This site on a nucleotidyltransferase poses a problem of mixed chemistry. Aromatic and other nonpolar side chains lie among aspartates and glutamates, on a surface built from helices, strands and loops. A binder has to cover the greasy parts without stripping water from charged groups and leaving them unpaired.

The target's sequence: MEILLSALELIKNSSQELKSRFHLQSIGVFGSSARGEEDSDSDVDVLVEFEEGYVTFDNYADLMFHLEDLTGRKVDLATPDALHPRLKDRILEETVYA

The starting binder, an antibody Fv with heavy and light variable domains: VH: EVQLVQSGAEVKKPGASVKVSCKASGYTLTDYVDHWVRQAPGQGLEWIGGIVPGIDRTKYRQKFQGRVTMTADTSTSTVYMELSSLRSEDTAVYYCARFDFFFLPGASEDERFVWGQGTLVTVSS VL: DVQVTQSPSSLSASVGDRVTITCRSSQSLLGIFGRNYLSWYLHKPGKAPQLLIYEASNRASGVPDRFSGSGSGTDFTLTISSLQPEDFATYYCMQDRNFSPTFGQGTKVEIK

This is the structural model for those sequences.
């Protein structure tokens, strides 16, 4: 049984590089990864806020692929303004930022 | 409006490779995933893989790993799918398509959901 | 890997019949945007697949209102309220979560 680093730990370790490369104001995890309930098969829920002018499909896709390479898992990548209104407050409250 | 126009039918022998092109017009190649889907005779639709041309990233169905390569030439708005080590069961109509569900607020259905006309690839001895 | 399974694999029906096709996903397709990553396609031999429904319930432009989609999460339904001669075709559900789409096996709707 291999020791699996958490998605949060992997993202924290790369936080400065991620913010610089993808022009992020913030990056964090929510859902099962934030609650410490993840397993190797679960998706990683990631919340990011891009710097103004960098919300583009290519930057979003590049970040998502990069996070999948980093974590070895499928990633759900969201921005605050795209969250469903019913879920937004809860997600923002539970997000653990890197 | 976006149109996807594919190269013509191909006849190949087992062991050969085929490269199918898909040219986008009416909008840019970037900002979308170009997917490839095939249908063999008597079978359903099968996703092969996709490429994000703007960042040159690909995902392939595991079944095709090692036999498929997707590339893009953004200067000509064309993507390519190359399938190698062809077998008779690779005989199919191959489609390029866009069918992403998200992002690009204000993008029309014509930009989000479009299919090429299909390319018949026949593999026979 | 998200799998989608359609039921039935085939059916026979008459013009005017109500037809219901189901699609079940191995994982929830309800995204954090509140949208389901599921679409329905109609496919006839020699033609490219035709989009009918996207995001589970949105009818594509130009698609007759006899087609409707419903469901959320893991269970989805395509309904044709009154089958027409042009509706005899094979229907597919497709999920596209994380840029990794998969298709259901298809449902062939045949004339009785």
């Amino acid at each position: 049984m291999e020791i699996l680093l958490s998605a949060l730990e992997l993202i924290k370790n790369s936080s400065q590089e991620l913010k610089s490369r993808f022009h992020l104001q913030s990056i964090g995890v929510f859902g099962s990864s934030a609650r410490g309930e993840e397993d190797s098969d679960s998706d990683v829920d990631v919340l990011v806020e891009f710097e103004e002018g960098y919300v583009t499909f290519d930057n979003y896709a590049d970040l998502m692929f990069h996070l999948e390479d980093l974590t070895g898992r499928k990633v759900d990548l969201a921005t605050p303004d795209a969250l469903h209104p019913r879920l937004k407050d809860r997600i923002l409250e539970e997000t653990v930022y890197a | 409006e976006v149109q996807l126009v594919q190269s013509g039918a191909e006849v190949k022998k087992p062991g050969a490779s085929v490269k199918v092109s898909c040219k986008a017009s009416g909008y840019t190649l970037t900002d979308y995933v170009d997917h490839w889907v095939r249908q063999a005779p008597g079978q359903g639709l099968e996703w092969i893989g996709g490429i994000v041309p703007g960042i040159d990233r690909t995902k392939y169905r595991q079944k095709f790993q090692g036999r498929v390569t997707m590339t893009a030439d953004t200067s000509t708005s064309t993507v390519y799918m190359e399938l190698s080590s062809l077998r008779s069961e690779d005989t199919a109509v191959y489609y390029c398509a866009r069918f992403d569900f998200f992002f690009l607020p204000g993008a029309s259905e014509d930009e989000r959901f479009v299919w090429g006309q299909g390319t018949l690839v026949t593999v026979s001895s | 890997d998200v799998q989608v399974t359609q039921s039935p694999s085939s059916l026979s029906a008459s013009v005017g019949d109500r037809v219901t096709i189901t699609c079940r996903s191995s994982q929830s397709l309800l995204g954090i945007f509140g949208r389901n990553y599921l679409s329905w396609y109609l496919h006839k031999p020699g033609k490219a697949p035709q989009l009918l429904i996207y995001e589970a319930s949105n009818r594509a432009s130009g698609v007759p209102d006899r087609f409707s989609g419903s469901g959320s999460g893991t269970d989805f339904t395509l309904t044709i309220s009154s089958l027409q001669p042009e509706d005899f075709a094979t229907y597919y559900c497709m999920q596209d979560r994380n840029f990794s789409p998969t298709f259901g096996q298809g449902t062939k709707v045949e004339i009785k």

Binder residues carry the prefix H: or L: for the heavy or light chain, and target residues have none. Numbering is sequential along each chain, not by an antibody scheme. The structures are computed, as is every verdict on whether a change strengthens, weakens or preserves binding; nothing is measured. Each candidate is made from and compared with the current lead, initially the starting design.

## Candidate 1: A smaller side chain in CDR-H3

H:Phe103→Leu leaves predicted binding about unchanged. The phenylalanine rests against Val55, Thr56, Phe57 and Tyr60, at the start of a target helix, whereas leucine finds no lasting partner. The ring's packing apparently adds little net benefit here. The starting design remains the current lead.

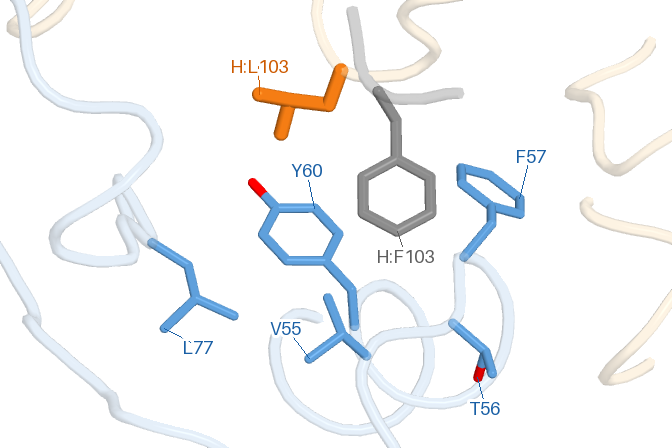
H:Phe103→Leu, with the old side chain in gray, the new one in orange, and target residues including Val55, Phe57 and Tyr60 in blue. Only one of the repeated predictions is pictured each time, with dashes for its possible hydrogen bonds; the description keeps to bonds found in a majority of the models.

## Candidate 2: The basic residues of CDR-H2

Combining H:Arg57→Met, H:Lys59→Tyr and L:Gly34→His gives a large predicted loss. In the current lead, H:Arg57 and H:Lys59 both lie against Phe65 and form salt bridges with Asp69 and Glu68, respectively, while L:Gly34 in CDR-L1 grazes His84. The variant cannot be placed on the target with confidence. Losing the charge pairs is a plausible cause, but the three changes cannot be separated.

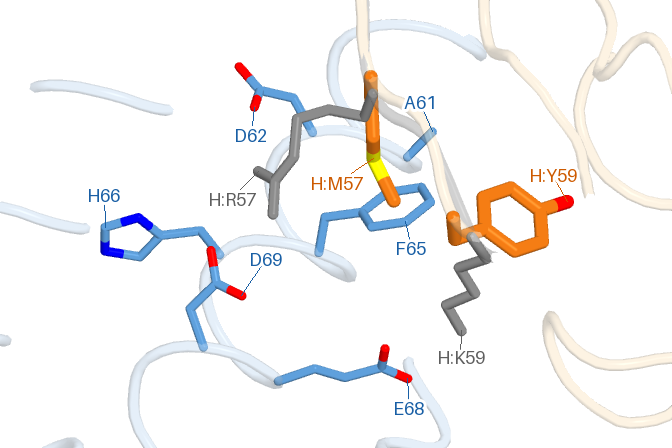
H:Arg57→Met and H:Lys59→Tyr, overlaid on the earlier pose beside Phe65, Glu68 and Asp69.

## Candidate 3: The first loop of each chain

With H:Asp31→His and L:Ile32→Leu, predicted affinity holds about steady. Histidine removes a negative charge near Asp58 and leans on Phe57. Leucine keeps the isoleucine's contacts with Phe30 and Ala78, reaches Asp76, and makes a backbone-to-backbone hydrogen bond with His84. These contacts look helpful and do not explain the flat result. Neither change is kept.

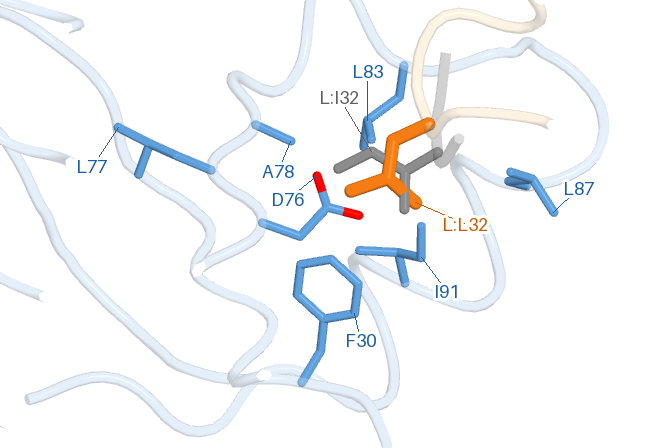
L:Ile32→Leu among Phe30, Asp76, Ala78 and their neighbors.

## Candidate 4: Two aliphatic replacements

The pair H:Asp31→Val and L:Gly34→Leu is disfavored by the calculation. The aspartate sits near the like charge of Asp58, and the glycine hardly meets His84, so there seems little to lose. Yet the variant has no dependable pose, leaving both the cause and the responsible change unclear.

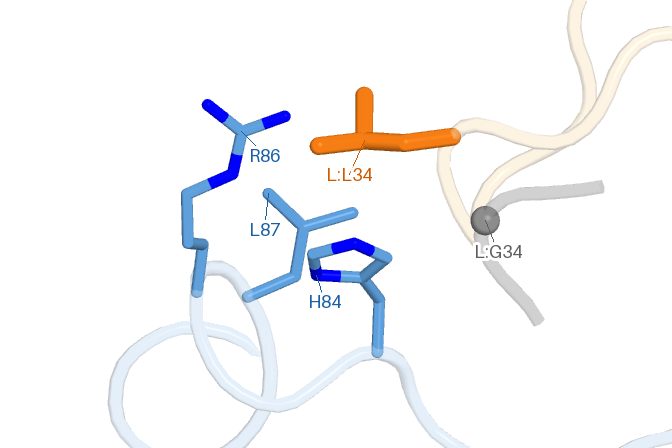
L:Gly34→Leu beside His84, Arg86 and Leu87.

## Candidate 5: H:Arg57 on its own

H:Arg57→Ile sharply decreases predicted affinity. Arginine suits this stretch of helix because its long stem can lie on Phe65 while its charged tip reaches Asp69. Isoleucine is short, branched and neutral, and no convincing placement emerges for this variant. Since the change stands alone, it suggests that nonpolar bulk cannot replace the arginine's reach and charge.

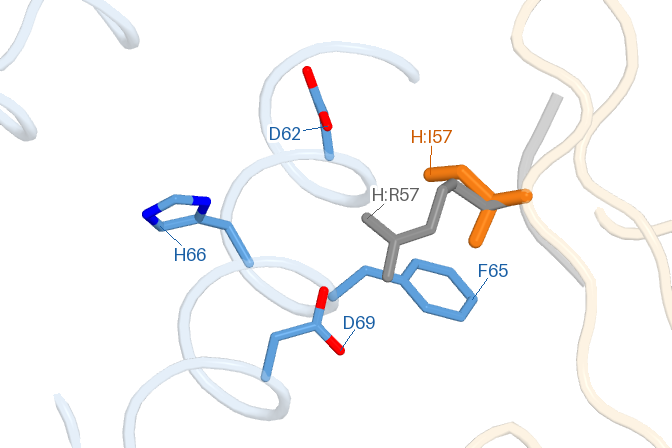
H:Arg57→Ile, superimposed on the earlier pose near Phe65 and Asp69.

## Candidate 6: New rings in CDR-H2 and CDR-L1

A design with H:Ile55→His and L:Phe33→Trp is expected to be a much weaker binder. H:Ile55 fits along the helix against Asp58, Ala61, Asp62 and Phe65, and L:Phe33 touches Ala82. Histidine may be too polar for the first spot, or tryptophan too large for the second, but the new pose is too uncertain to say.

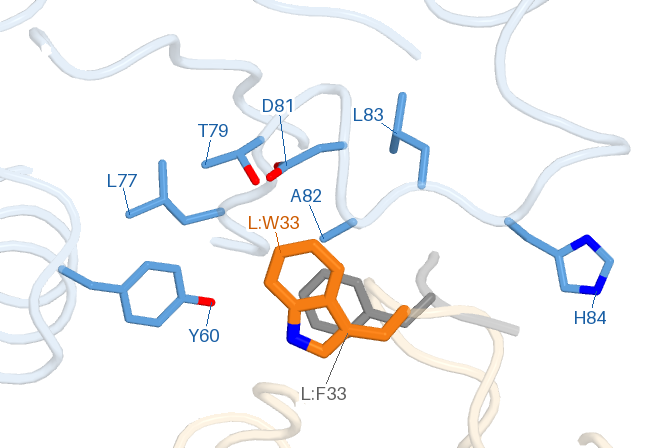
L:Phe33→Trp, laid onto the earlier pose near Ala82, Leu83 and His84.

## Candidate 7: More bulk on the heavy chain

Predicted binding is greatly reduced by H:Gly54→Leu, H:Phe103→Trp and H:Leu104→Ile together. Beforehand, H:Gly54 only brushes Asp58 and H:Leu104 only brushes Phe57, while H:Phe103 covers the start of the helix. The variant's contacts cannot be read reliably. Crowding is one possibility, and another is that CDR-H2 needs glycine's backbone freedom.

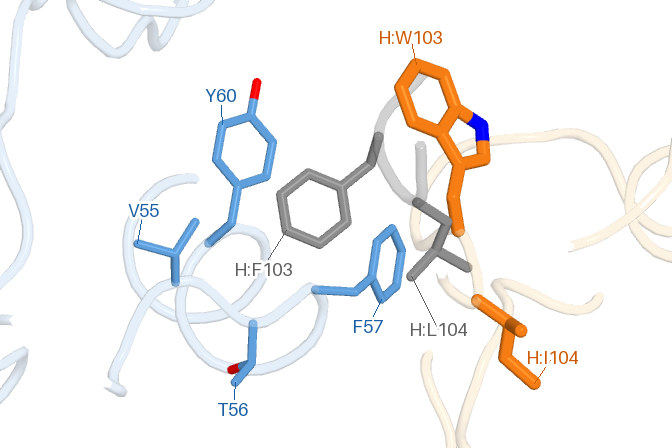
H:Phe103→Trp and H:Leu104→Ile, overlaid on the earlier pose with Val55, Thr56, Phe57 and Tyr60.

## Candidate 8: An aromatic residue at L:32

L:Ile32→Phe increases predicted affinity. The ring keeps the contacts with Phe30 and Ala78 and extends to Asp45 and Asp76 on the strands and to Ile91 on a helix. Its backbone also hydrogen-bonds to that of His84. Leucine makes the same bond in candidate 3 without a net gain, so the ring's broader packing is the likelier explanation.

Elsewhere, H:Phe103 leaves Val55, L:Arg97 loses its salt bridge to Asp43, and L:Asn98 loses its hydrogen bond to the Val75 backbone. Even so, this design becomes the current lead.

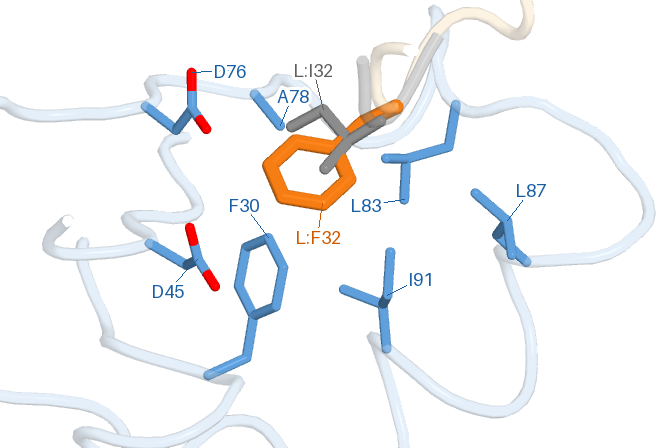
L:Ile32→Phe with Phe30, Asp45, Asp76, Ala78 and Ile91.

## Candidate 9: The tyrosine at H:32

H:Tyr32→Ile brings a large predicted loss. This CDR-H1 tyrosine only skims Phe57, yet its replacement leaves the binder without a well-defined pose. Direct contacts do not account for that; the ring may instead help hold the binder's loops in shape.

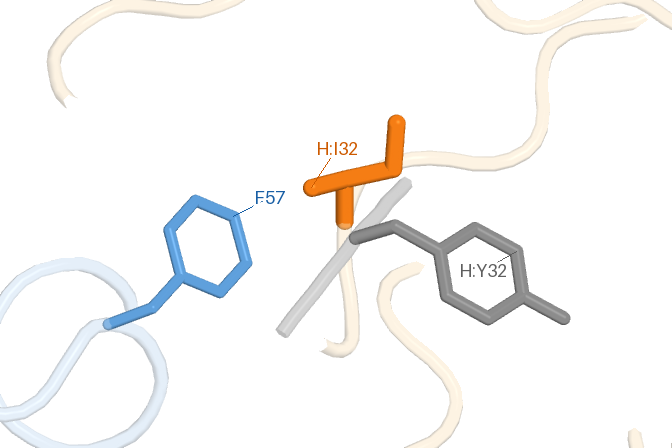
H:Tyr32→Ile next to Phe57.

## Candidate 10: Larger nonpolar side chains

The calculation disfavors H:Val52→Leu combined with H:Leu104→Phe. In CDR-H2, the new leucine keeps the valine's contact with Phe65 and adds Phe57. In CDR-H3, phenylalanine turns glancing contacts into packing against Thr56 and Phe57. Meanwhile L:Phe32 loses touch with Asp45, so extra bulk at the helix may compromise the fit elsewhere.

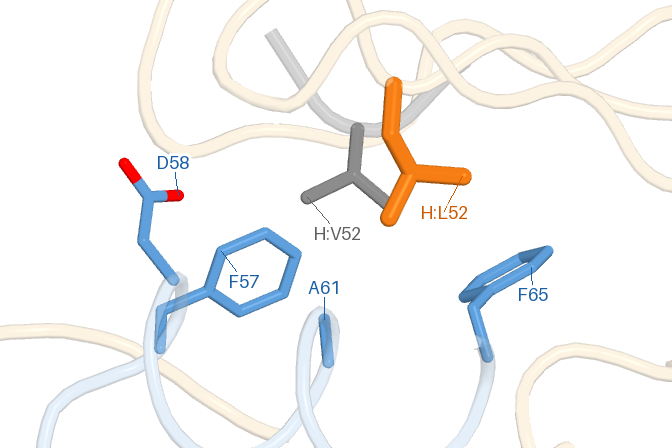
H:Val52→Leu facing Phe57, Asp58, Ala61 and Phe65.

## Candidate 11: Three hydroxyl groups

With H:Val52→Thr, H:Phe101→Tyr and L:Arg97→Ser, predicted affinity decreases steeply. In the current lead, the valine meets Phe65, the phenylalanine lightly touches Phe57, and the CDR-L3 arginine pairs with Asp76. Adding polarity beside aromatic rings and removing a salt bridge could each be costly, but there is no trustworthy pose to show which matters.

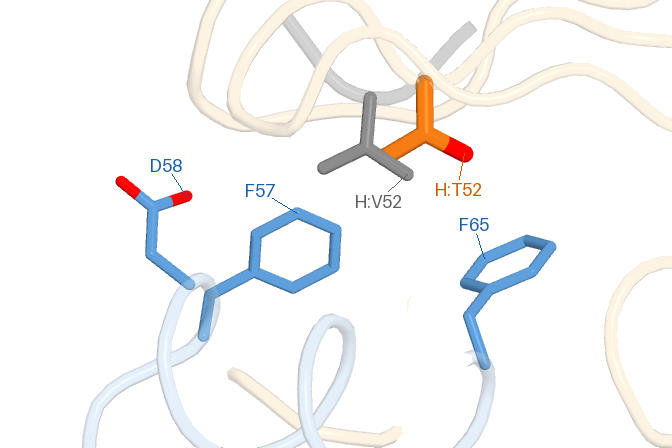
H:Val52→Thr near Phe57, Asp58 and Phe65.

## Candidate 12: Redistributing light-chain charge

L:Phe33→Lys, L:Arg97→Gln and L:Phe99→Tyr together reduce predicted binding. Lysine preserves the contact with Ala82, and tyrosine keeps Phe65 while adding Met64. H:Phe102 also gains Met64, and H:Leu104 settles against Phe57. Glutamine, however, gives up the salt bridge to Asp76 and finds no steady replacement. That loss may outweigh the added packing, though it is not tested alone.

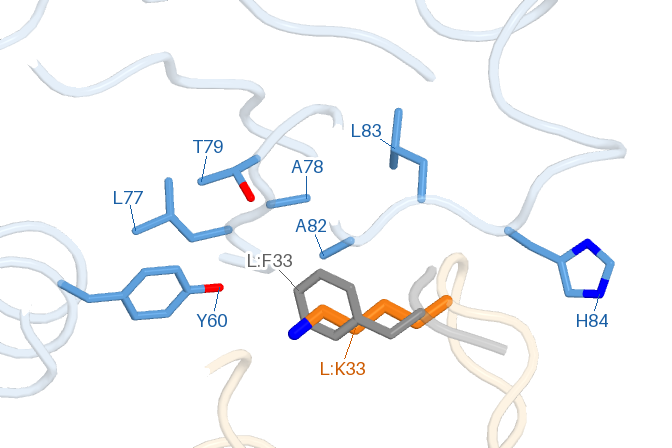
L:Phe33→Lys beside Ala82, Leu83 and His84.

## Candidate 13: Changes in three loops

H:Phe102→Tyr, L:Gly34→Leu and L:Asn98→Arg yield a predicted gain. Where asparagine hydrogen-bonds to Asp43, arginine forms salt bridges with Asp43 and Asp76, and it lies against Lys74 despite their like charges. Leucine reaches His84, Arg86 and Leu87, a patch that glycine scarcely touches. Neither ring at H:102 has a persistent target contact in this comparison. Farther away, H:Asp31 gains hydrogen bonds with Asp58 and the Phe57 backbone, while H:Val52 parts from Phe65.

No single change can take the credit, and L:Gly34→Leu also appears in the disfavored candidate 4, in different company. All three changes pass into the current lead.

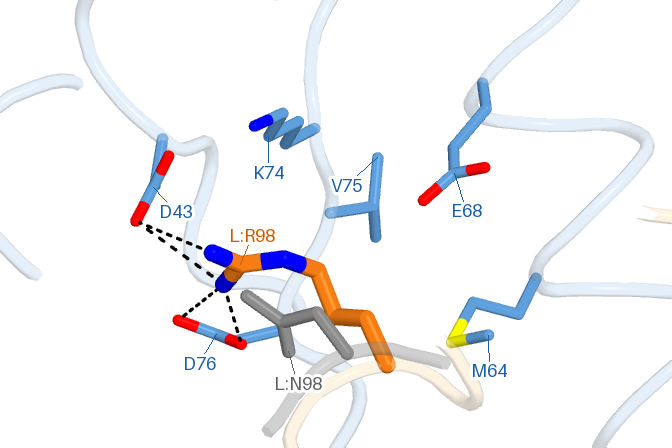
L:Asn98→Arg with Asp43, Lys74, Asp76 and nearby residues.

## Candidate 14: Adding an acid, trimming a ring

Predicted binding is improved by H:Gly106→Glu with L:Phe33→Ala. Position H:106 in CDR-H3 has no stable contact before or after. Alanine gives up the ring's packing on Ala82 and Leu83 and merely grazes Ala82 and His84, while H:Phe103 regains Val55. The contacts do not clearly explain the gain, though a smaller side chain might let neighboring residues settle better. Both changes are carried forward.

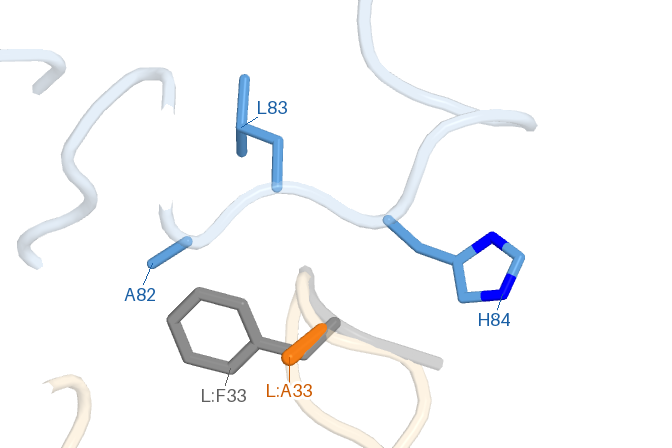
L:Phe33→Ala opposite Ala82, Leu83 and His84.

## Candidate 15: An arginine on each chain

Making H:Arg57→Ser and L:Arg97→Glu is expected to give a weaker binder. Serine still touches Phe65 but loses the salt bridge to Asp69. Glutamate replaces attraction to Asp76 with a nearby like charge. L:Arg98 picks up Met64, which apparently cannot offset the poorer match to the target's acids.

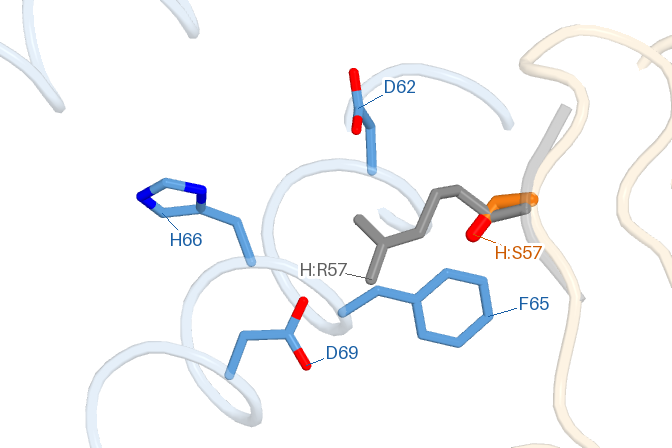
H:Arg57→Ser beside Asp62, Phe65, His66 and Asp69.

## Candidate 16: A hydroxyl at L:32

L:Phe32→Tyr is strongly disfavored by the calculation. Tyrosine retains the packing on Phe30, Asp45, Asp76 and Leu83 and the backbone bond with His84, and even adds a hydrogen bond to Asp45. Across the interface, H:Val52 gains Phe57, but H:Asp31 loses its packing and hydrogen bond there, along with its own backbone's bond to Asp58.

The local contacts do not explain so large a loss. Burying the hydroxyl may cost more than its bond repays, or may nudge the heavy chain out of position.

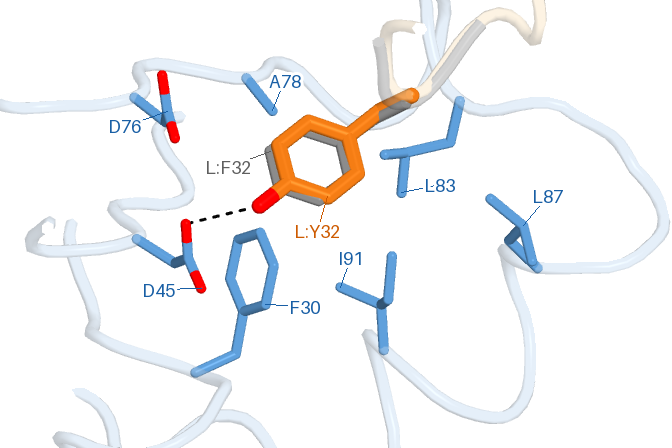
L:Phe32→Tyr among Phe30, Asp45, Asp76 and Leu83.

## Candidate 17: Valines in the third loops

Predicted affinity decreases with H:Tyr102→Val and L:Phe99→Val. Neither residue at H:102 holds a target contact. L:Phe99, however, spreads over Phe57, Tyr60, Ala61, Met64 and Phe65, whereas valine reaches only Phe65. H:Asp31 also loses its bonds to the backbone of Phe57 and Asp58, and L:Arg98 leaves Lys74. Uncovering the helix's nonpolar face is a likely cause, although H:102 could contribute indirectly.

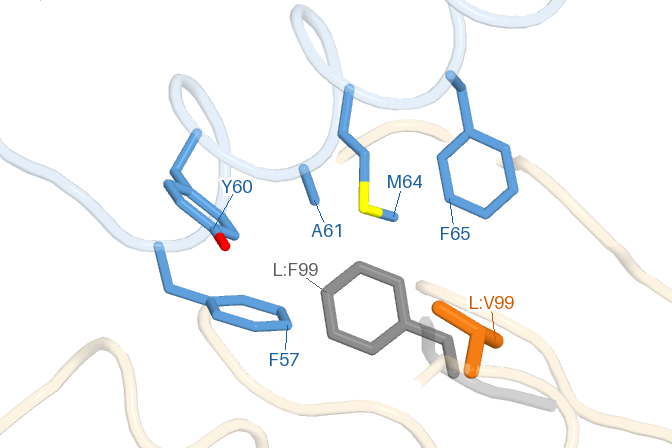
L:Phe99→Val against Phe57, Tyr60, Ala61, Met64 and Phe65.

## Candidate 18: Methionine and threonine on the heavy chain

H:Arg57→Met with H:Leu104→Thr produces a large predicted loss. The binder shifts, and methionine lands on Val55, Thr56 and Phe57 instead of the arginine's partners, Phe65 and Asp69. Threonine loses the leucine's faint contact with Phe57, and H:Asp31 loses its hydrogen bonds to Phe57 and Asp58. This fits the idea that H:Arg57 helps position the binder along the helix.

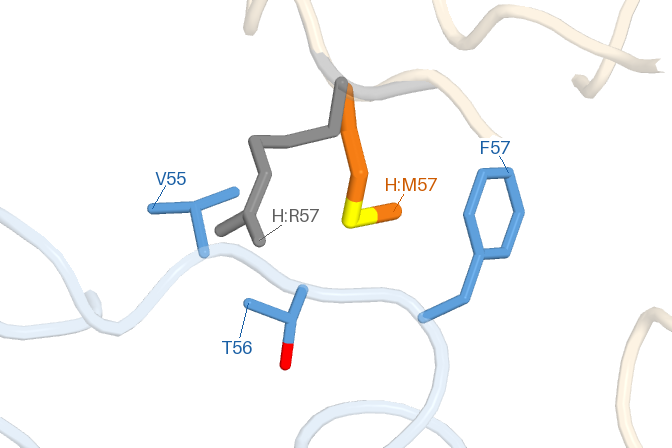
H:Arg57→Met near Val55, Thr56 and Phe57, with the old binder laid onto the new pose.

## The resulting design

The best design overall is candidate 14: VH: EVQLVQSGAEVKKPGASVKVSCKASGYTLTDYVDHWVRQAPGQGLEWIGGIVPGIDRTKYRQKFQGRVTMTADTSTSTVYMELSSLRSEDTAVYYCARFDFYFLPEASEDERFVWGQGTLVTVSS VL: DVQVTQSPSSLSASVGDRVTITCRSSQSLLGFALRNYLSWYLHKPGKAPQLLIYEASNRASGVPDRFSGSGSGTDFTLTISSLQPEDFATYYCMQDRRFSPTFGQGTKVEIK

It carries H:Phe102→Tyr, H:Gly106→Glu, L:Ile32→Phe, L:Phe33→Ala, L:Gly34→Leu and L:Asn98→Arg. It is expected to be a much stronger binder than the starting design, with moderate confidence in the modelled interface.

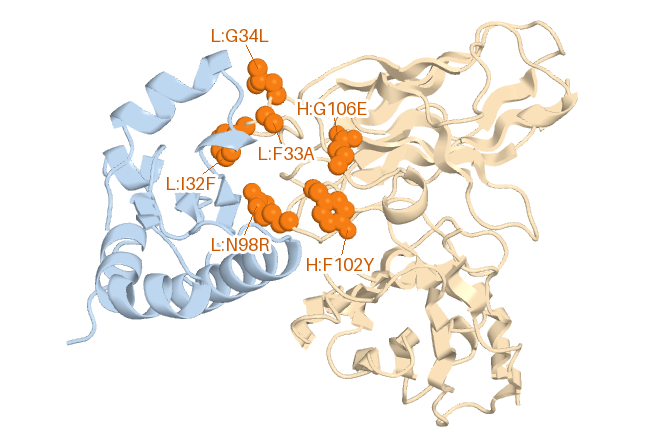
The whole final complex, with the target in pale blue, the binder in pale orange, and side chains that differ from the start as orange spheres.

## What this target wants

The predictions favor phenylalanine on each of two nonpolar patches. L:Phe32 sits against Phe30, Leu83 and the neighboring strands, and outperforms both isoleucine and tyrosine in single changes. L:Phe99 covers the helix face from Phe57 to Phe65, although it is only ever changed alongside other residues. Aliphatic H:Ile55 and L:Leu34 extend the packing, and H:Asp31 hydrogen-bonds to the backbone at the start of the helix.

They also favor long, positively charged side chains facing the acids: H:Arg57 at Asp69, H:Lys59 at Glu68, L:Arg97 at Asp76, and L:Arg98 at Asp43 and Asp76. The evidence is firmest for H:Arg57, since every candidate that replaces it loses predicted affinity.

Leucine is tolerated at H:103 in the starting design, and L:33 needs no ring. What the calculations argue against is neutralizing or reversing the basic residues, adding a hydroxyl to L:Phe32, replacing H:Tyr32 with isoleucine, and the tested combinations that add heavy-chain bulk around Phe57.